A tyrosine, joined by methionine and valine side chains, marks a hydrophobic patch on the target, a phosphate ABC transporter substrate-binding protein from Alteromonadaceae. Mostly basic residues border this patch, and the site extends to a leucine-rich N-terminal helix.

The target sequence is: MLQLTLLKTMILMGGLSFTTLAISSELVLVVHKDNPTSMLSRSQVIDLYMGKYVAFPDGSKAVPVDIENDLVIRTKFYDSLVGMSLARVNAYWSKVKFSGRARPPTQQKDEKAILAFVKQTENAIAYIHESSVTDDVKVVYRFYE

The starting design, a helical minibinder of 75 residues, is: SDEEVDAMFDLRFGQARGDPFDFEAFADVFRAFFIEQGGDPAEADEILASLSEEQREQYFDQFFNIYMDYVEANQ

Predicted complex (target, then binder):
Amino acid sequence: MLQLTLLKTMILMGGLSFTTLAISSELVLVVHKDNPTSMLSRSQVIDLYMGKYVAFPDGSKAVPVDIENDLVIRTKFYDSLVGMSLARVNAYWSKVKFSGRARPPTQQKDEKAILAFVKQTENAIAYIHESSVTDDVKVVYRFYE
Amino acid sequence: SDEEVDAMFDLRFGQARGDPFDFEAFADVFRAFFIEQGGDPAEADEILASLSEEQREQYFDQFFNIYMDYVEANQ
């Protein structure tokens, strides 16, 4: 009943809404410096992180990484990538993982752990601050392009 | 339903990728949910038919939040 009222009164506010376009990208996607992949499209990053596809363009299996201890970075990442809150991302994975269709990204505590993991794992992909990039990793996607 | 939730996420991911908006997929979920909430099927069709191409994604954005909030509250 309440939902029906909302649907009927849901007026087309899109044309009246101001969207503040603050383009500031602090995050980049990185892989091991020796990974053959040089660049990924937005569609490829979405498909890897949301479990729709499992491989880099060369066919090697990707290992997507989430940050565990930095909710600010993780929130920003998923909002920028798919326009979803962490709660909705978690709900998506609860459904997909329960059905066995795919596994969520592997968690690492912080950026230091992410960089160590990517250095040890040629097929890992992770998001970090651009300022945290080292010579051991290679940037394959930037949100502000 | 599970199929509806999957369709809603797929619609969101398509938007994020920049795919053409799949209005028919959205309309199917909207109609089913509208009826489930006690709405008249003819009224659902009138609402859907009233949406211009520009309005379709904007309406979906609002519907996505209403739908997902409802699903999450009723798990």
């Amino acid at each position: 009943m309440l939902q029906l009222t909302l649907l009927k009164t849901m007026i087309l506010m899109g044309g009246l809404s101001f969207t503040t376009l603050a383009i500031s990208s602090e995050l980049v996607l990185v892989v091991h410096k020796d990974n053959p992949t040089s660049m990924l499209s937005r569609s490829q990053v979405i498909d890897l992180y949301m479990g729709k596809y499992v491989a880099f363009p060369d066919g090697s299996k990707a290992v997507p990484v989430d940050i565990e201890n930095d909710l600010v970075i993780r929130t920003k990442f998923y909002d920028s990538l798919v326009g979803m809150s962490l709660a909705r991302v978690n709900a998506y994975w609860s459904k997909v993982k329960f059905s066995g269709r795919a596994r969520p990204p592997t968690q690492q505590k912080d950026e230091k752990a992410i960089l160590a993991f990517v250095k040890q794992t040629e097929n890992a992909i992770a998001y970090i601050h651009e300022s945290s990039v080292t010579d051991d990793v290679k940037v394959v996607y930037r949100f502000y392009e | 339903s599970d199929e509806e939730v999957d369709a809603m996420f797929d619609l969101r991911f398509g938007q994020a990728r920049g795919d053409p908006f799949d209005f028919e997929a959205f309309a199917d979920v909207f109609r089913a949910f509208f009826i489930e909430q006690g709405g008249d099927p003819a009224e659902a069709d009138e609402i859907l038919a009233s949406l211009s191409e520009e309005q379709r994604e904007q309406y979906f954005d609002q519907f996505f939040n209403i739908y997902m909030d409802y699903v999450e509250a009723n798990q």

All structures and effects on binding described here come from computational prediction, not from experiments. Each candidate makes substitutions in the incumbent, the best design so far, and they carry forward only if the candidate replaces it.

What do D2E and F9L do in the binder's first helix? Together they are predicted to weaken binding. E2 only grazes target K95, where D2 forms a salt bridge and a backbone hydrogen bond. The smaller L9 keeps target Y92 but loses M84, and binder R17 also loses its salt bridge to target D47.

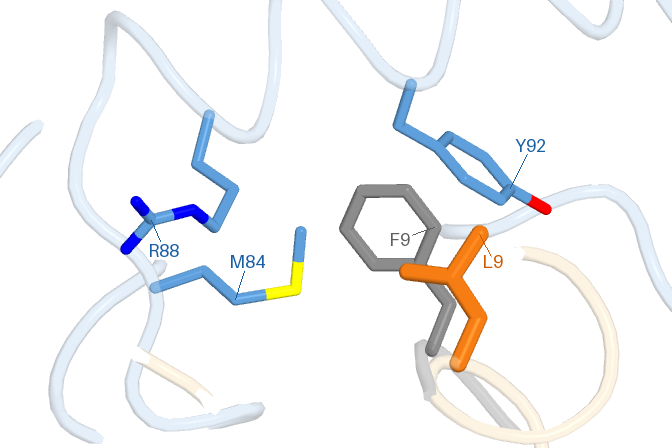
F9L is shown with target M84, R88 and Y92, the old side chain in gray, the new in orange and the target's residues in blue. In every panel, a dashed line is a polar contact in that particular model; the text counts only contacts that most of the models share.

How does a candidate with D2E, D10F, Q55R and D69E fare? It is a poorer predicted binder. E2 holds target K95 this time and R55 reaches target G14, but F10 and E69 give up salt bridges to target K52 and R88, losses that may outweigh the added packing.

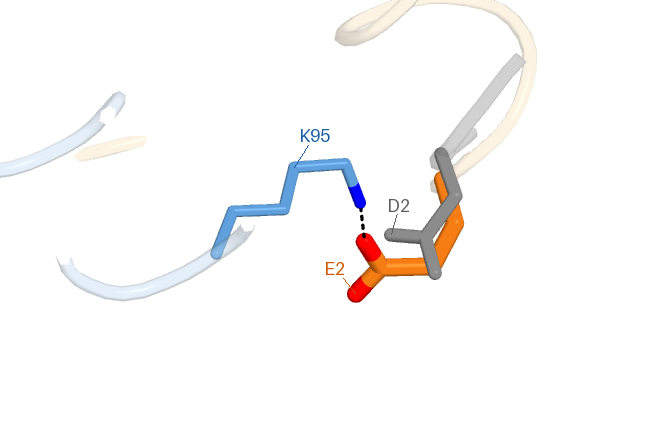
D2E is shown beside target K95.

What happens with R12Y, F30W, E43H and Q55R? The set is predicted to be severely damaging. In the incumbent, R12 rests on target M84, F30 covers target L7 and E43 pairs with target K8. The candidate cannot be placed reliably, so its contacts offer no explanation.

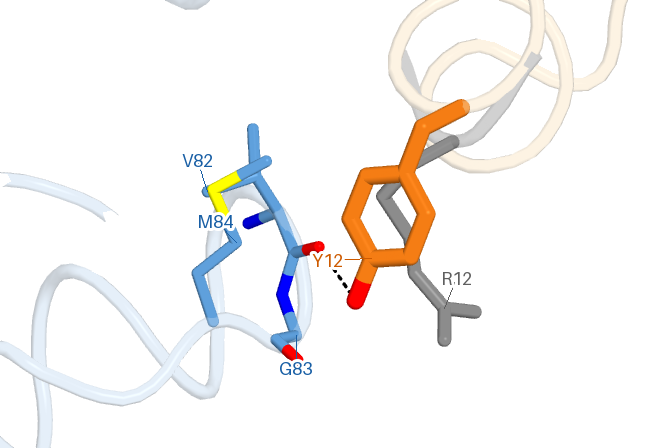
R12Y is shown with target V82, G83 and M84.

How do R17H and I66L compare with the incumbent? They are predicted to weaken binding. H17 hydrogen-bonds to target S43 and D47 and touches I46, but lacks arginine's salt bridge. L66, branched differently from isoleucine, retains target L6 and L7 while losing M10. Either loss could matter.

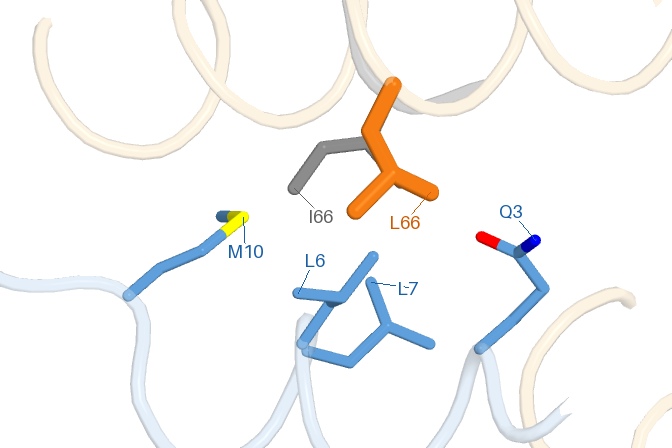
I66L is shown among target Q3, L6, L7 and M10.

What comes of pairing F13L with R17N? The result is a poorer predicted binder. L13 still meets target M50, V82 and Y92 but no longer K52, while the neutral N17 hydrogen-bonds to target S43 and forfeits the D47 salt bridge. A new contact between binder F9 and target A91 apparently does not compensate.

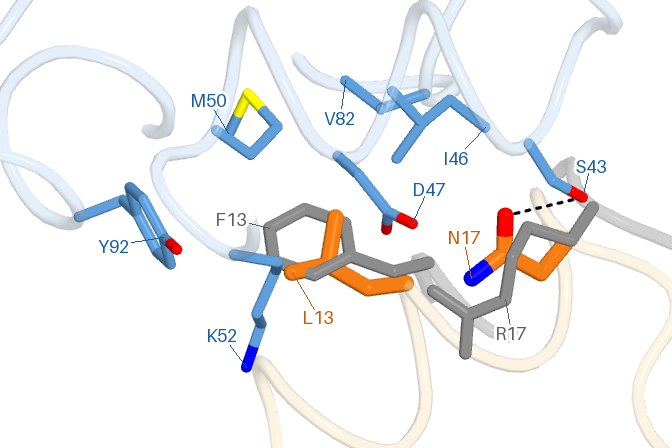
F13L and R17N are shown with target residues including S43, D47, M50, K52 and Y92.

What is the effect of Q58A and N65D? They are predicted to be tolerated, with no clear gain, so the incumbent stays. A58 drops the contact with target G14, while D65 turns a hydrogen bond to target R88 into a salt bridge. The effects may cancel, or both may be small.

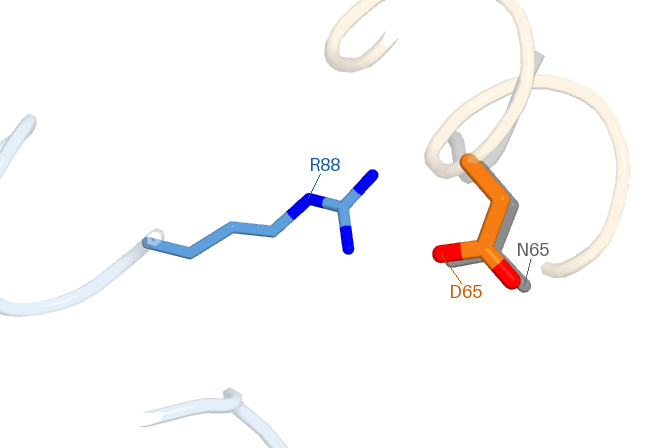
N65D is shown beside target R88.

Where do R17K and M68F lead? This candidate is a better predicted binder and becomes the incumbent. K17 preserves the contact with target S43 and the D47 salt bridge, and adds packing against I46. F68 lies against target R88 as methionine does, and its ring may suit arginine's flat, charged group. Neither substitution is tested alone.

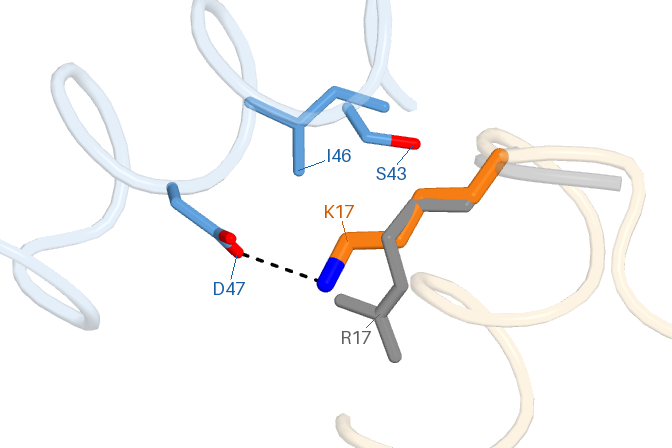
R17K is shown with target S43, I46 and D47.

What about D2T, G38K, E54D and Q58E? They are predicted to weaken binding greatly. None of the new side chains keeps a steady contact. Positions 38, 54 and 58 only brush the target in the incumbent, so the likelier cost is at target K95, which loses its contacts with binder D2 and its salt bridge to D6. Binder R12 and F34 also lose contacts, despite new packing on target I11.

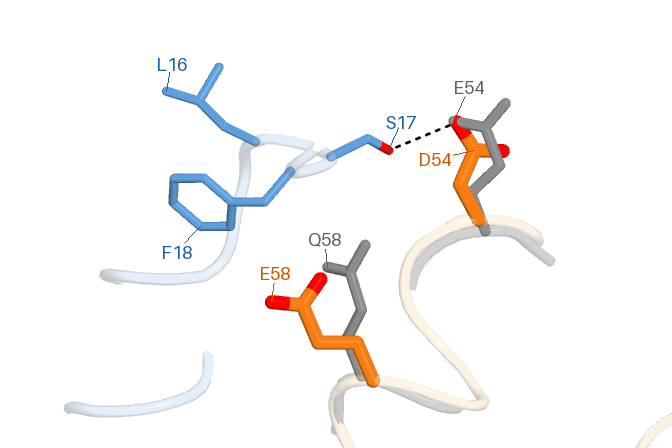
Q58E and E54D are shown near target L16, S17 and F18, with the old binder laid onto the new pose.

How does the design respond to D2S, F9Y, Q55G and N65D? The combination is predicted to strengthen binding, and all four carry forward. S2 hydrogen-bonds to target K95, and D65 forms a salt bridge with target R88. Y9 keeps the ring against target M84 and Y92 and adds a hydrogen bond to the Y92 backbone. These polar contacts seem to outweigh losses at target I11 and L12, the latter touched by the former Q55.

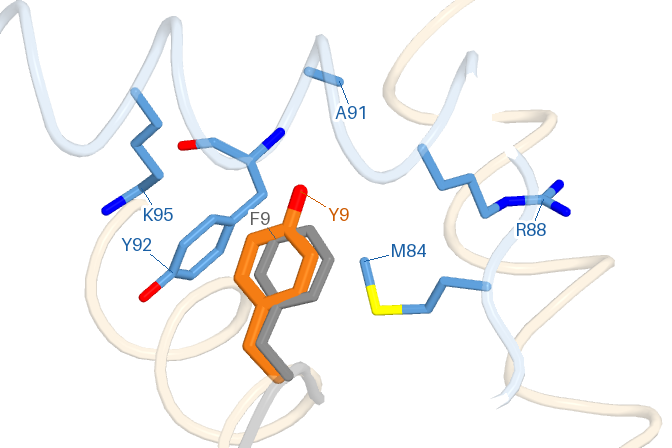
F9Y is shown with target M84, R88, A91, Y92 and K95.

What do F34Y and Y70H change? They are predicted to be tolerated, leaving the incumbent in place. Y34 stays on target L4 and L7, although both it and binder E43 stop packing against K8, and H70 only skims target Q3. Those particular contacts appear to contribute little.

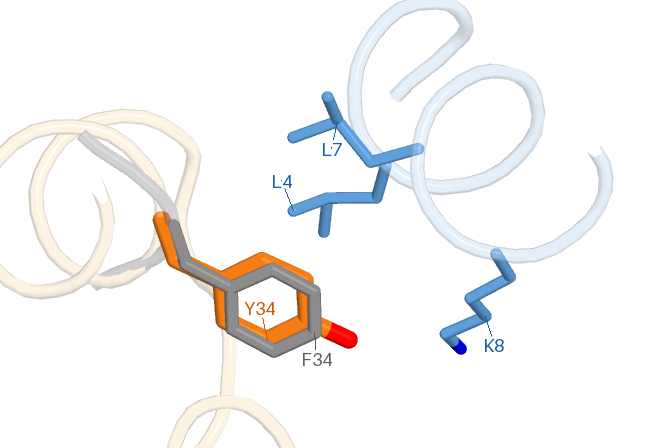
F34Y is shown with target L4, L7 and K8.

What follows from Q37H with E43D? This is a much poorer predicted binder. H37 loses glutamine's contacts with target Q3 and L4, and D43 loses target K8. The binder also shifts, separating its F30 from target L7, F33 from target Q3 and D6 from target R101.

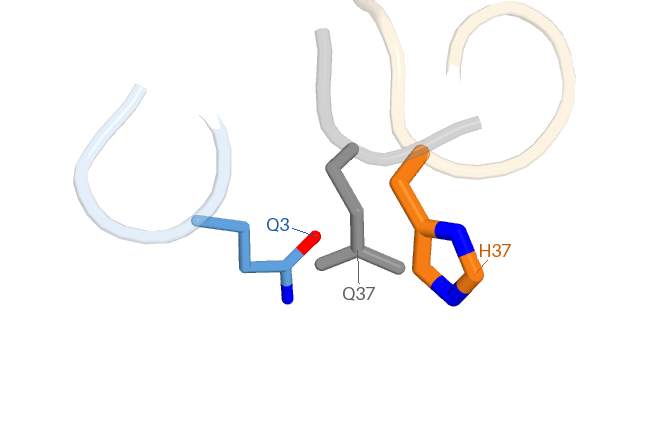
Q37H is shown near target Q3, with the old binder laid onto the new pose.

How do F13L, K17N, E43Y and F68Q perform together? They are predicted to be highly damaging, and no dependable bound structure emerges. The substitutions remove rings that sit on the target's Y92 patch and R88, along with charges that pair with target D47 and K8. Any of these could contribute.

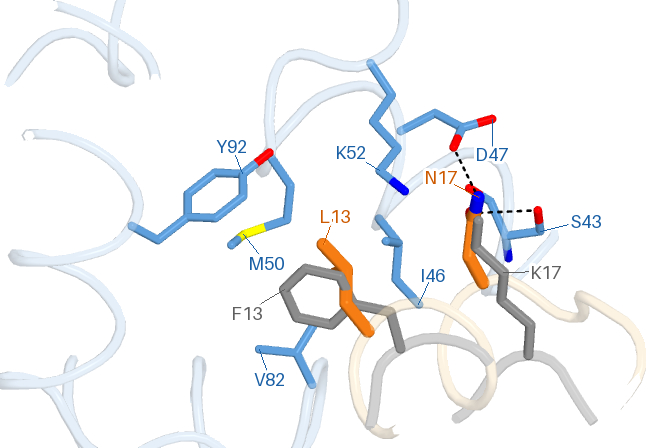
F13L and K17N are shown with target residues including I46, D47, M50, V82 and Y92.

And if E43D comes with V5E? The pair is predicted to be advantageous and enters the incumbent. E5 packs against target K95 as valine does, perhaps with added charge attraction. D43 keeps the salt bridge to target K8 without the packing, and binder Y9 loses its hydrogen bond to target Y92, so the contacts do not readily explain the gain. Aspartate at 43 is evidently acceptable here, which casts suspicion on Q37H in the earlier pairing.

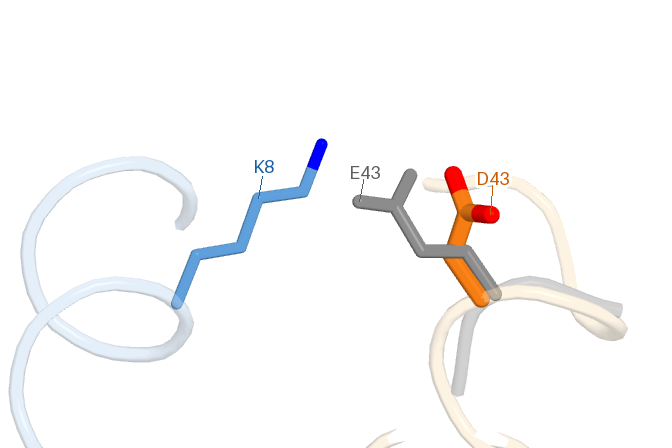
E43D is shown beside target K8.

What results from F13P, Y59M, F63L and E72Q? Predicted binding is far weaker, and the binder's position is uncertain. In the incumbent, F13 occupies the hydrophobic patch, Y59 and F63 engage target L7, and E72 pairs with target R88. Proline could also distort the first helix, though its effect is not isolated.

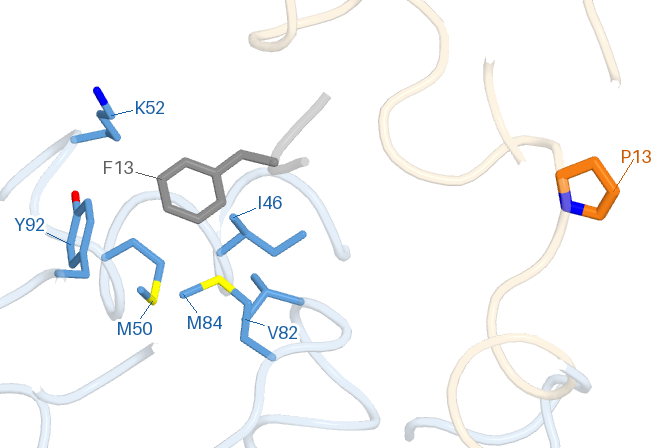
F13P is shown near target M50, K52, V82 and Y92, with the candidate laid onto the incumbent's pose.

What do Y9F, A16K, K17R and F64Y bring? They make a much poorer predicted binder, with no trustworthy placement. F9 and R17 both occur in the starting design, so the unfamiliar residues are likelier causes. Lysine may crowd the spot where A16 meets target R42 and V82, or a hydroxyl may disturb the fit of F64 against target M84 and R88.

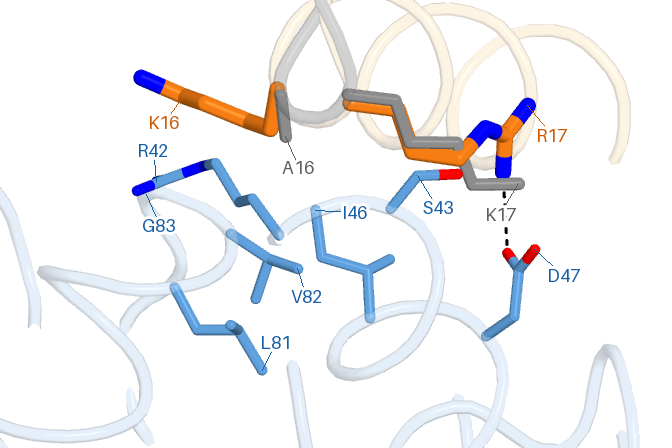
A16K and K17R are shown with target residues including R42, S43, D47 and V82.

How does the set D10Q, F30L, F63W and F68I turn out? It is predicted to weaken binding sharply. Q10 reduces the salt bridge with target K52 to a hydrogen bond. W63 spans target L7 and M10, and I68 stays on target R88, but binder L30 and I66 both lose L7. Thinner packing there may be costly, even with new hydrogen bonds to target Q3 and R88.

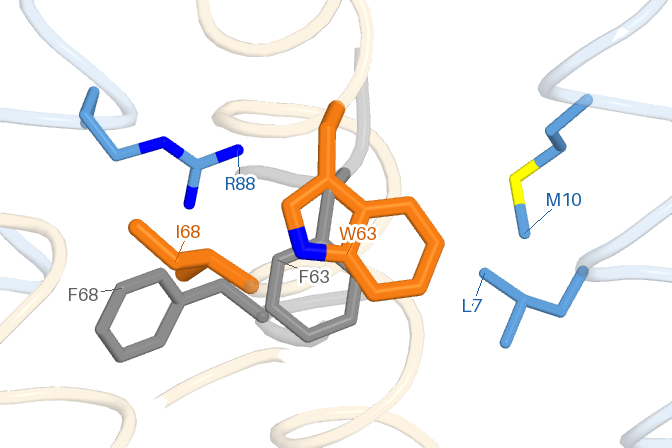
F63W and F68I are shown with target L7, M10 and R88.

What is the outcome of F13H with Y70H? The pair is predicted to be very damaging, and the complex cannot be modelled with confidence. Y70H, beside target Q3, is tolerated in an earlier candidate, which points to F13H. A polar imidazole is probably a poor match for target M50, V82 and Y92.

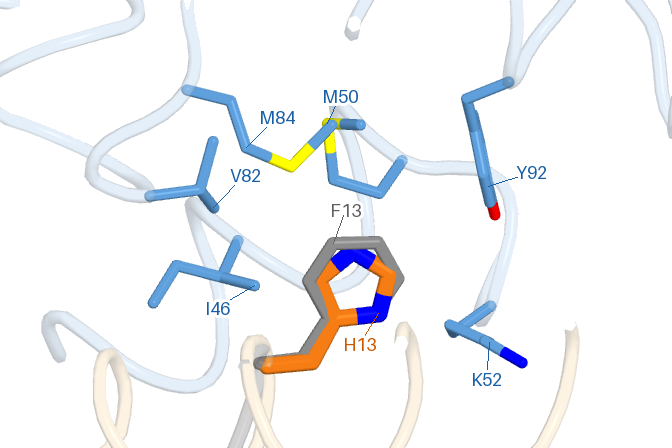
F13H is shown near target M50, K52, V82 and Y92, with the candidate laid onto the incumbent's pose.

The best design overall carries D2S, V5E, F9Y, R17K, E43D, Q55G, N65D and M68F. It is a far better predicted binder than the start, with a confidently modelled interface.

Its sequence is: SSEEEDAMYDLRFGQAKGDPFDFEAFADVFRAFFIEQGGDPADADEILASLSEEGREQYFDQFFDIYFDYVEANQ

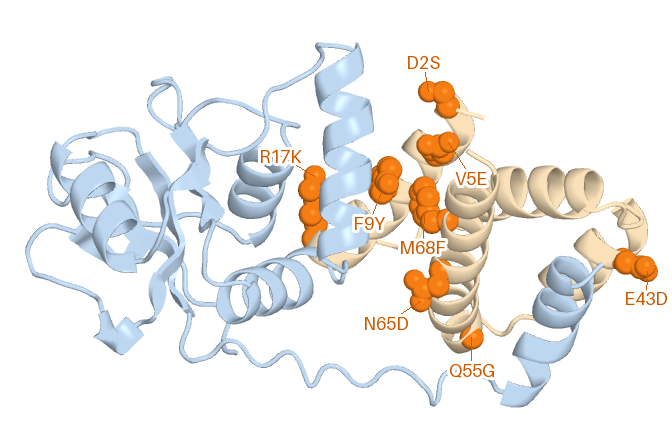
The whole complex is shown with the target in pale blue, the binder in pale orange and the side chains that differ from the start as orange spheres.

What, then, does this target want from a binder? The predictions favor aromatic rings at binder positions 9 and 13 against the target's Y92 patch, especially phenylalanine at 13, with a small residue at 16. Around them they favor complementary charges: binder D6 for target K95 and R101, D10 for target K52, K17 for target D47, and an acid at 43 for target K8. Target R88 is met by binder F64 and F68 and nearby acids. Along the target's N-terminal helix, the favored design surrounds L7 with binder F30, F33, F34, F63 and I66, and keeps Q37 against target Q3 and L4.

Because substitutions always come in groups, these preferences are inferences. Still, the predictions argue against replacing binder F13, removing the charges at 10 and 17, letting go of target K95 or loosening the packing around target L7.